Client: The target is a CspA-family cold shock protein from Tardiphaga, possibly just one domain of it: MSDNLTNDGTVFIDGIQAGPVFYWLTLVEETGSVIAEGCISASEELMLRIAASEQVKLQLDEGPTFSLEIEGGASGTRWIRLSKL
The starting binder is a nanobody, numbered sequentially along its chain: QVQLQESGGGLVQAGGSLRLSCAASGRTFLILAIGWFRQAPGKEREFVATVLTDSGEIVYADFVKGRFTLSRDNAKNMVYLQMNSLKPEDTAVYYCGALARLSSSSLSPPYVYWGQGTQVTVSS

Predicted starting complex, target first:
């Protein structure tokens, strides 16, 4: 059952591959560009780089790429939203 | 590594209230996020509410609109979901879910743990 979109993915910062993250996502109702929300977790260094950047994208495991926006949390685990590019 | 047990589901009329409980056991100090999700027949599982343990921040899905309140008792490793003003569309199996590390090391990816779920049925 992959209905929560749970897997490893790849983060890109300013178009450059920045490293792996683990994501735990759920789909949201389609109202505009936001398609999912949930948690990401990665190394402390990568999480700091993600939090400091405005051009962050997440490629789901063997799947599409979305724009990533941090909504909350702290360095170890962040709540995020994914939007269509 | 982490076990989750839900309780408190049942049948209630529209406008009513229920309180769900999730008891966490095992290596609960490794939990990064814990909260509630629901799945209605023929629908995908959707997020309801969670707490991020390192910040203490509580996040709610937009559809909650203040009707549900998540709370926790860290001493007892309990998380609660108070559901008020229930509507028939809230009918679903409600799952406690947790994101947790396997160990204190940050090198391993975390894992997601689920309870078995508790049925909530709201009649009109």
């Amino acid at each position: 059952m992959s209905d929560n979109l749970t897997n490893d993915g790849t983060v890109f910062i300013d178009g450059i591959q920045a490293g792996p993250v683990f994501y735990w996502l759920t789909l949201v109702e389609e109202t505009g560009s936001v398609i999912a929300e949930g948690c990401i977790s990665a190394s402390e260094e990568l999480m700091l780089r993600i939090a400091a950047s405005e051009q962050v994208k997440l490629q789901l495991d063997e799947g599409p790429t979305f724009s990533l926006e941090i909504e909350g949390g702290a360095s170890g685990t962040r709540w995020i939203r994914l939007s269509k590019l | 590594q982490v076990q989750l047990q839900e309780s408190g589901g049942g049948l209630v009329q529209a406008g009513g209230s229920l309180r769900l409980s999730c008891a966490a056991s095992g290596r609960t100090f490794l939990i990064l996020a814990i909260g509630w999700f629901r799945q209605a027949p023929g629908k995908e599982r959707e997020f309801v509410a969670t707490v991020l343990t390192d910040s203490g921040e509580i996040v709610y899905a937009d559809f909650v609109k203040g009707r549900f309140t998540l709370s926790r008792d860290n001493a007892k490793n309990m998380v609660y979901l108070q559901m008020n003003s229930l509507k028939p569309e809230d009918t679903a199996v409600y799952y406690c879910g947790a994101l947790a590390r396997l160990s204190s090391s940050s090198l391993s990816p975390p894992y997601v743990y689920w309870g078995q779920g508790t049925q909530v049925t709201v009649s009109s």
Where does it sit?

Consultant: On a face of strands bearing the target's aromatic F22, W24 and W79, beside a loop around G73. Structures and outcomes here are all computed, and no binding has been measured. Each variant is compared with the parent sequence, meaning the best design so far.

Client: What do D54S and E57H do in the binder's CDR2?

Consultant: The variant is predicted to bind worse. D54 only grazes the target's loop, while E57 rests against G72 and hydrogen-bonds to the G73 backbone. Losing that bond may matter, but the variant cannot be placed reliably, and neither swap is isolated.

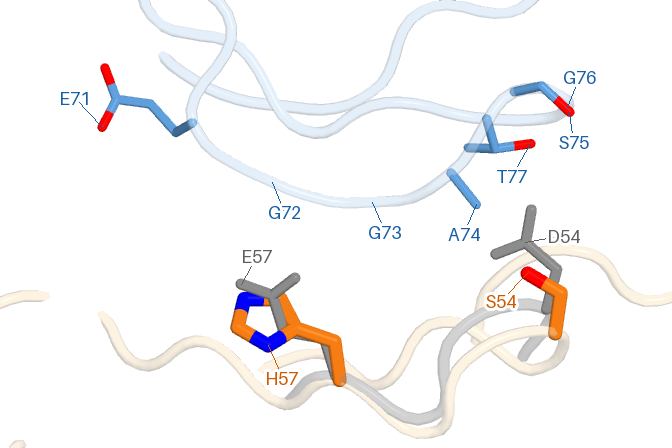
E57H and D54S overlaid on the parent's pose near target E71 to T77, with old side chains gray, new ones orange and target residues blue. Throughout, dashed lines are the polar contacts of just the one model drawn; only those that persist from model to model count as bonds in the text.

Client: And L52Q in CDR2 with P110F in CDR3?

Consultant: Predicted affinity is lower. In the parent sequence, L52 lies against the target's W79 and P110 against its F22. A polar amide or a bulky ring could disturb those nonpolar contacts, though the new pose is uncertain.

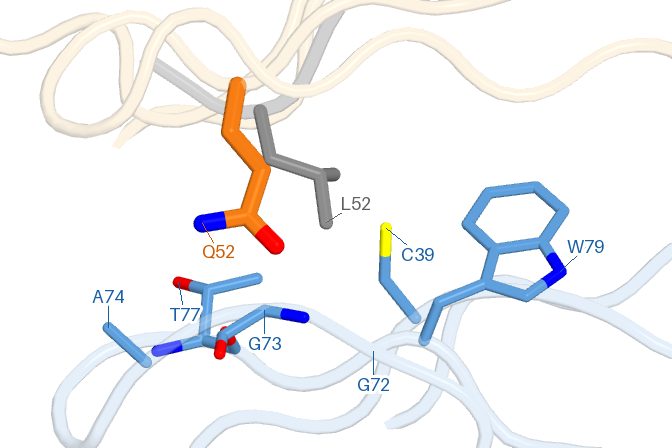
L52Q overlaid on the parent's pose near target G73, T77 and W79.

Client: How about L52V with V112I in CDR3?

Consultant: The modelled interface deteriorates. L52 meets the target's W79, and V112 its T6 and W24. No dependable pose emerges, but both swaps stay hydrophobic, so shape may matter as well as greasiness.

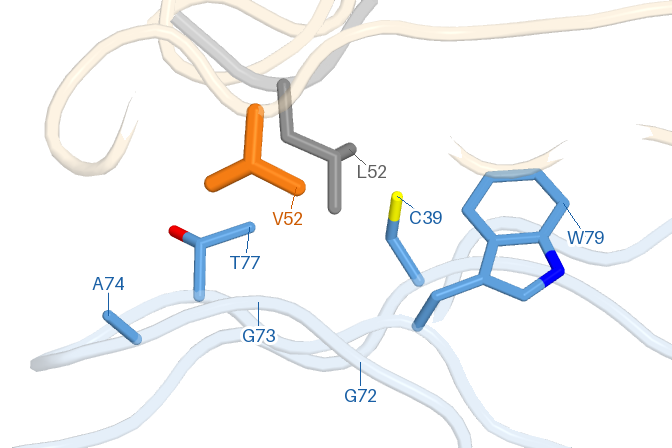
L52V near target C39, T77 and W79.

Client: What about L99Y in CDR3?

Consultant: Predicted binding is about the same. Leucine touches the target's F22 and W24. Tyrosine keeps W24, reaches C39 and hydrogen-bonds to S41 and the F22 backbone, while the binder's R45 loses its backbone hydrogen bond with T26. The gains and losses may cancel, and the swap is not kept.

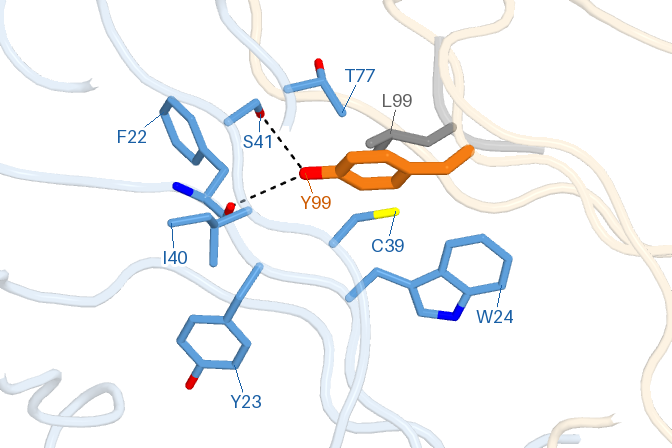
L99Y among target F22, W24, C39 and S41.

Client: What happens with S55H in CDR2 and P110G?

Consultant: The pair is predicted to diminish binding. S55 sits against the target's G73, and P110 against F22. Histidine might crowd the loop, or glycine might loosen CDR3, but the pose is too uncertain to say.

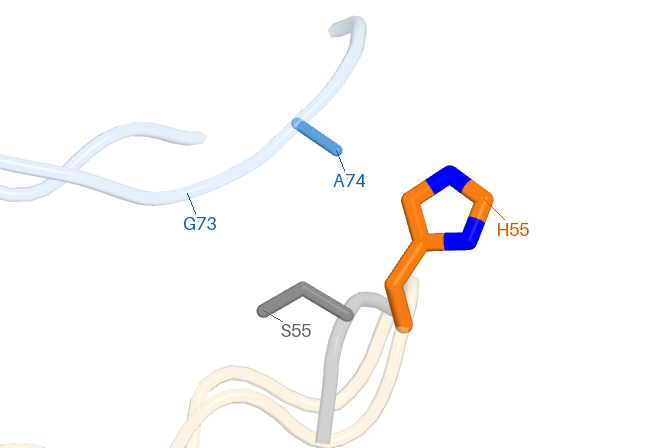
S55H beside target G73 and A74.

Client: And L99A with R101G, both in CDR3?

Consultant: Predicted affinity is much lower. L99 covers the target's F22 and W24, whereas R101 only brushes G76. Shortening the leucine could leave those rings uncovered, although there is no reliable pose and the glycine may contribute.

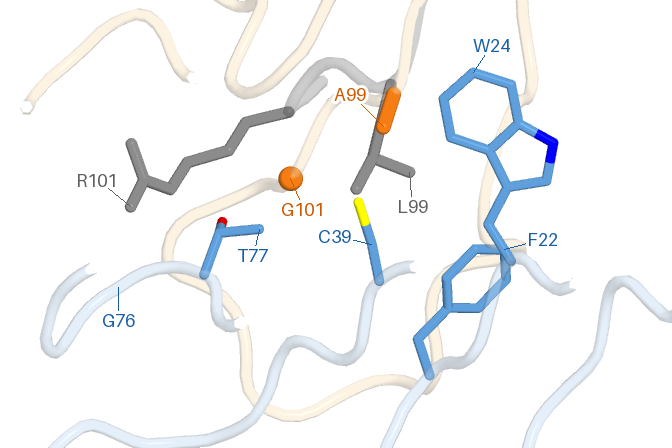
L99A and R101G overlaid on the parent's pose near target F22, W24 and G76.

Client: What of T50Q in CDR2 with G97D in CDR3?

Consultant: This variant is predicted to bind worse. T50 lies against the target's W79, and G97 just reaches W24. Its placement is unresolved, but larger polar groups may be hard to bury beside those tryptophans.

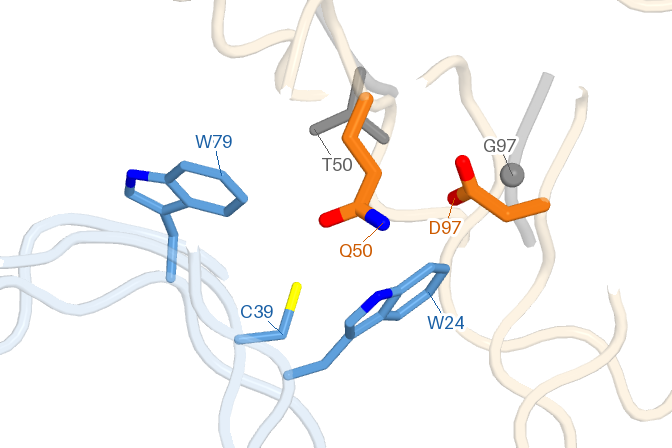
T50Q and G97D near target W24, C39 and W79.

Client: How do F29D in CDR1 and P109K in CDR3 fare?

Consultant: Predicted affinity is much higher, and this becomes the parent sequence. P109 only skims the target's D8 and F22, whereas lysine forms a salt bridge with D8 and lays its chain against F22. That plausibly explains the gain, despite the loss of the backbone bond between binder R45 and target T26. Position 29 makes no lasting contact either way, but an indirect effect remains possible.

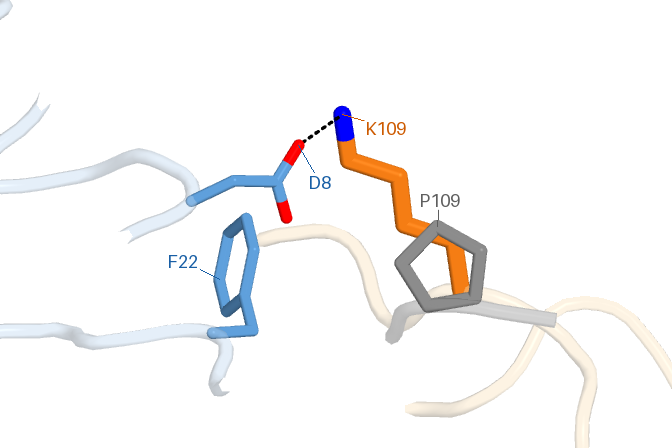
P109K beside target D8 and F22.

Client: And A33V in CDR1?

Consultant: The modelled interface improves, so the swap is carried forward. Alanine hardly reaches the target's W24 and C39, while valine settles against both, probably filling a small hydrophobic gap. Elsewhere, the binder's L52 gains contact with R78, and its F47 loses contact with T26.

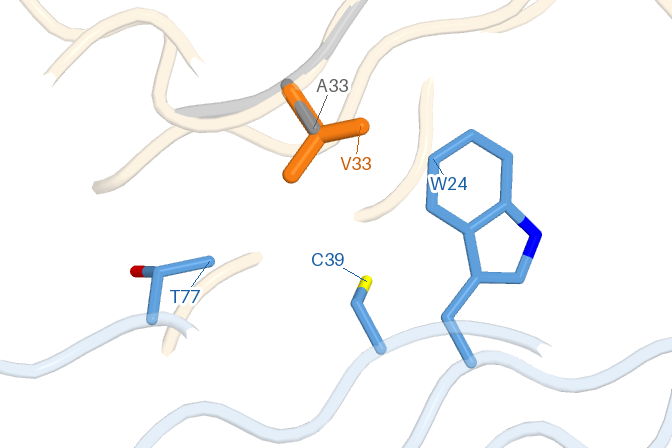
A33V near target W24, C39 and T77.

Client: What about V59F in CDR2 with K109R?

Consultant: Together they are predicted to boost binding, and both join the parent sequence. Valine touches only the target's W79, while phenylalanine extends to E71 and G72 too. Arginine retains the D8 salt bridge and the F22 contact. The binder's F47 also regains T26, and its V112 meets F22. Broader coverage may help, but the credit cannot be divided.

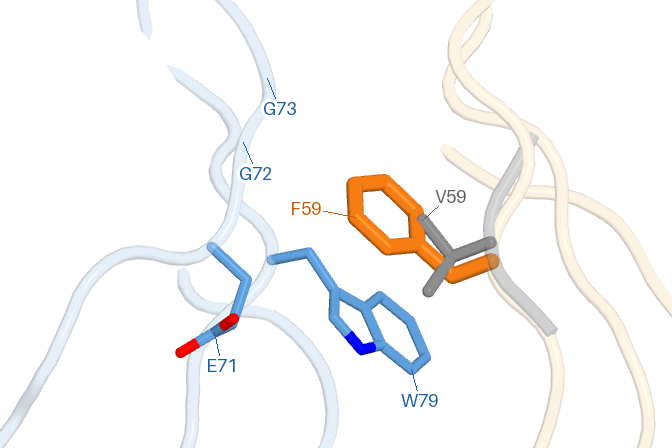
V59F near target E71, G72 and W79.

Client: What does S55N do?

Consultant: Predicted affinity is essentially unchanged, and serine stays. Contact shifts from the target's G73 to A74. The binder's F47 gains a backbone hydrogen bond with T26, while L52 slips off T77 and E57 off G72, which looks like an even trade.

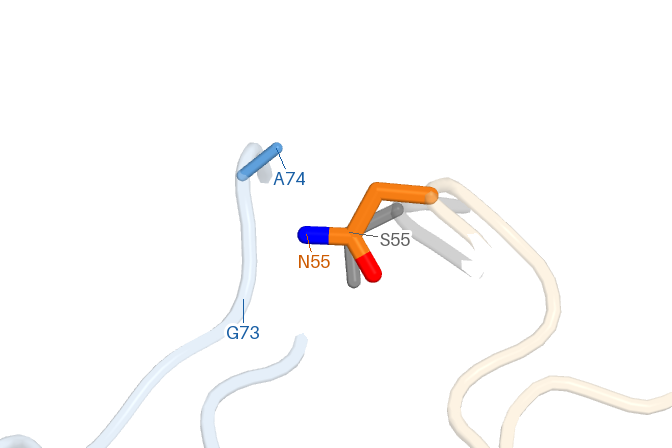
S55N beside target G73 and A74.

Client: And F59L?

Consultant: It is predicted to bind about as well, so the parent sequence stands. Leucine keeps the target's E71 and W79 but misses G72, and several other contacts shift. Reach may therefore matter more here than an aromatic ring.

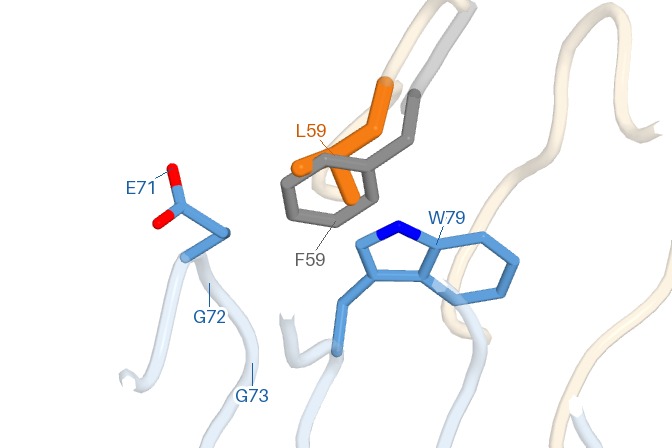
F59L near target E71, G72 and W79.

Client: How about R109I with V112F?

Consultant: The modelled interface deteriorates sharply. Isoleucine cannot reproduce arginine's salt bridge with the target's D8, and phenylalanine may be too large where valine fits against F22 and W24. Without a trustworthy pose, either could be responsible.

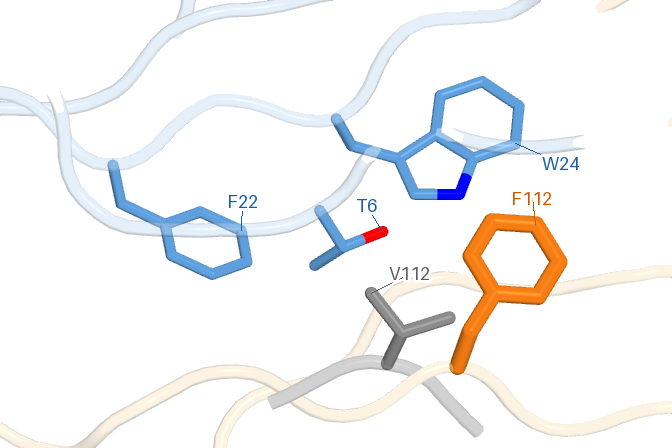
V112F near target T6, F22 and W24.

Client: What about S55F with A98V in CDR3?

Consultant: The variant is predicted to bind far worse. Position 55 moves from the target's G73 to A74, and position 98 still only grazes W24. The binder's V33 loses C39, and L52 loses W79. Asparagine also shifts to A74 without penalty, so added bulk from either swap is a likelier cause.

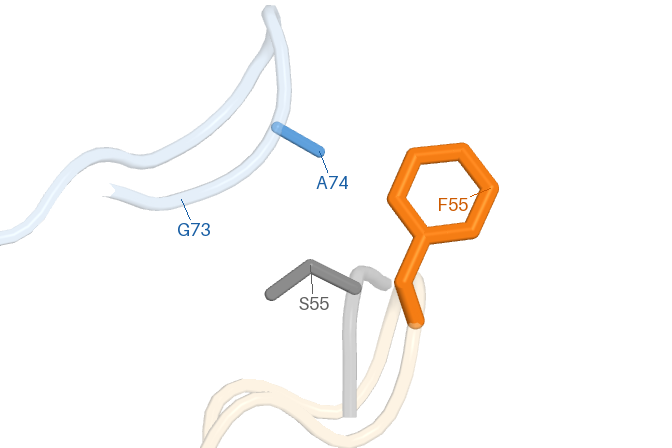
S55F beside target G73 and A74.

Client: And L32R in CDR1 with F59H?

Consultant: Predicted affinity is far lower. L32 skims the target's S41 and T77, whereas arginine presses against T77. The binder's R101 gains a hydrogen bond to S41, but L52 loses T77 and F37 loses T26. Histidine keeps the same E71 and W79 contacts as the tolerated leucine, so its polarity, or the arginine, may be the trouble.

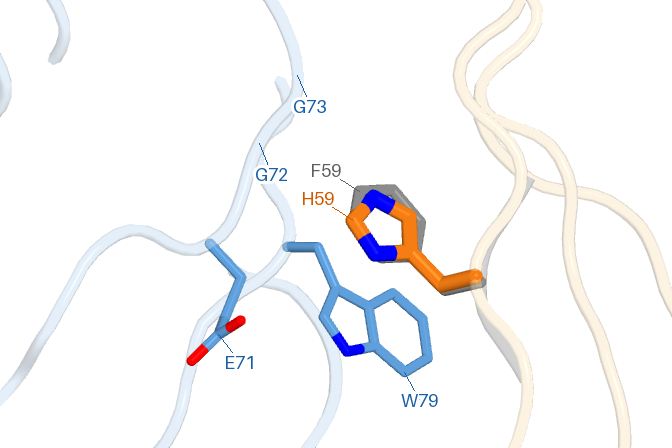
F59H near target E71, G72 and W79.

Client: What happens when F59L comes with G97W?

Consultant: The pair is predicted to diminish binding greatly. F59 spans the target's E71, G72 and W79, and G97 sits just by W24. The variant has no settled pose, but F59L alone is neutral, which points to G97W, probably too large for that space.

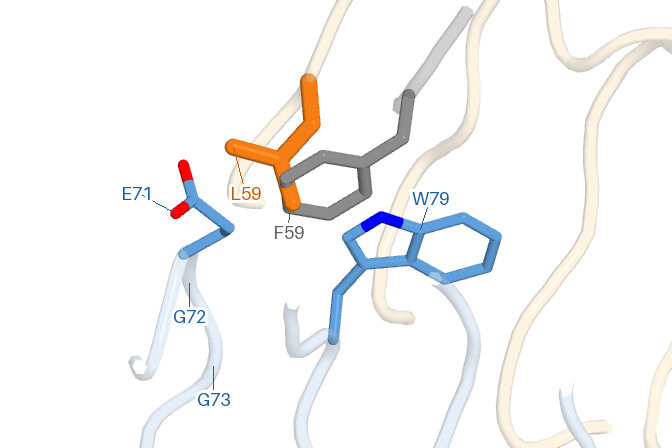
F59L beside target E71, G72, G73 and W79.

Client: And L32T with P110G?

Consultant: The modelled interface deteriorates markedly. Threonine makes firmer contact with the target's T77 than leucine does, but glycine nearly lets go of F22, which proline rests against. The binder's V112 also loses F22, L52 loses T77 and F37 loses T26. Proline may brace CDR3, though neither swap appears alone.

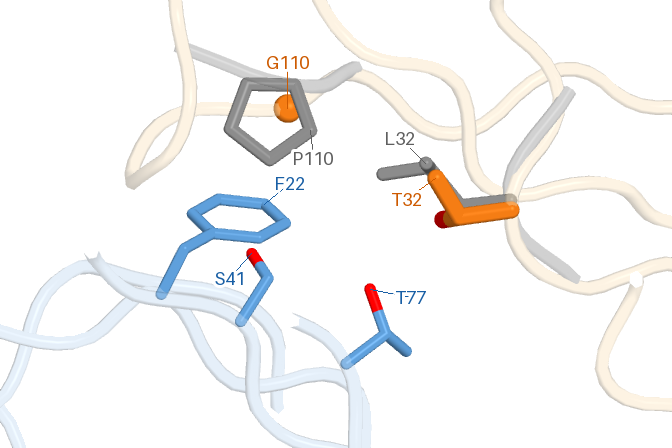
L32T and P110G near target F22, S41 and T77.

Client: Which design comes out best overall?

Consultant: The one carrying F29D, A33V, V59F and P109R. It is predicted to bind far better than the start, with a confidently modelled interface, and its sequence is: QVQLQESGGGLVQAGGSLRLSCAASGRTDLILVIGWFRQAPGKEREFVATVLTDSGEIFYADFVKGRFTLSRDNAKNMVYLQMNSLKPEDTAVYYCGALARLSSSSLSRPYVYWGQGTQVTVSS

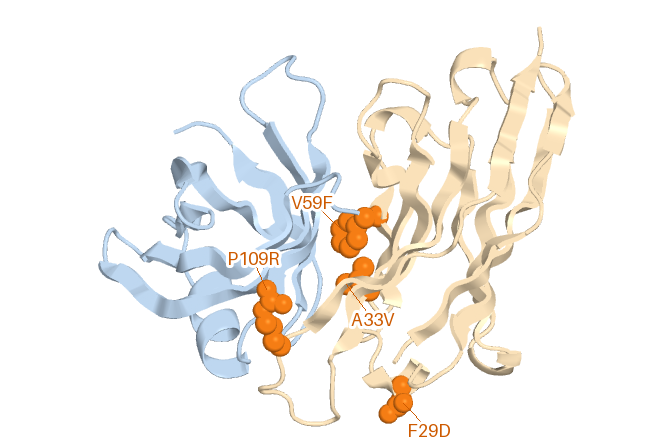
The final complex, with the target pale blue, the binder pale orange and side chains that differ from the start as orange spheres.

Client: So what does this target want from a binder?

Consultant: The predictions favor close, mostly nonpolar cover for its aromatic residues. The binder's V33, L99, P110 and V112, with framework F37 and W114, surround the target's F22 and W24. Framework F47, together with T50, L52 and phenylalanine or leucine at 59, covers W79.

Around that core, they favor lysine or arginine at binder position 109, paired with the target's D8. The best design also keeps D62 paired with the target's R81, E57 bonded to the G73 backbone and serine at 55, where asparagine is tolerated.

They disfavor variants that enlarge G97, A98 or V112, put a ring at 55, shrink L99, replace L32, L52 or P110, or remove the charge at 109. Those warnings come from paired swaps, so each is tentative. Extra hydrogen bonds alone, as with L99Y, need not raise predicted affinity.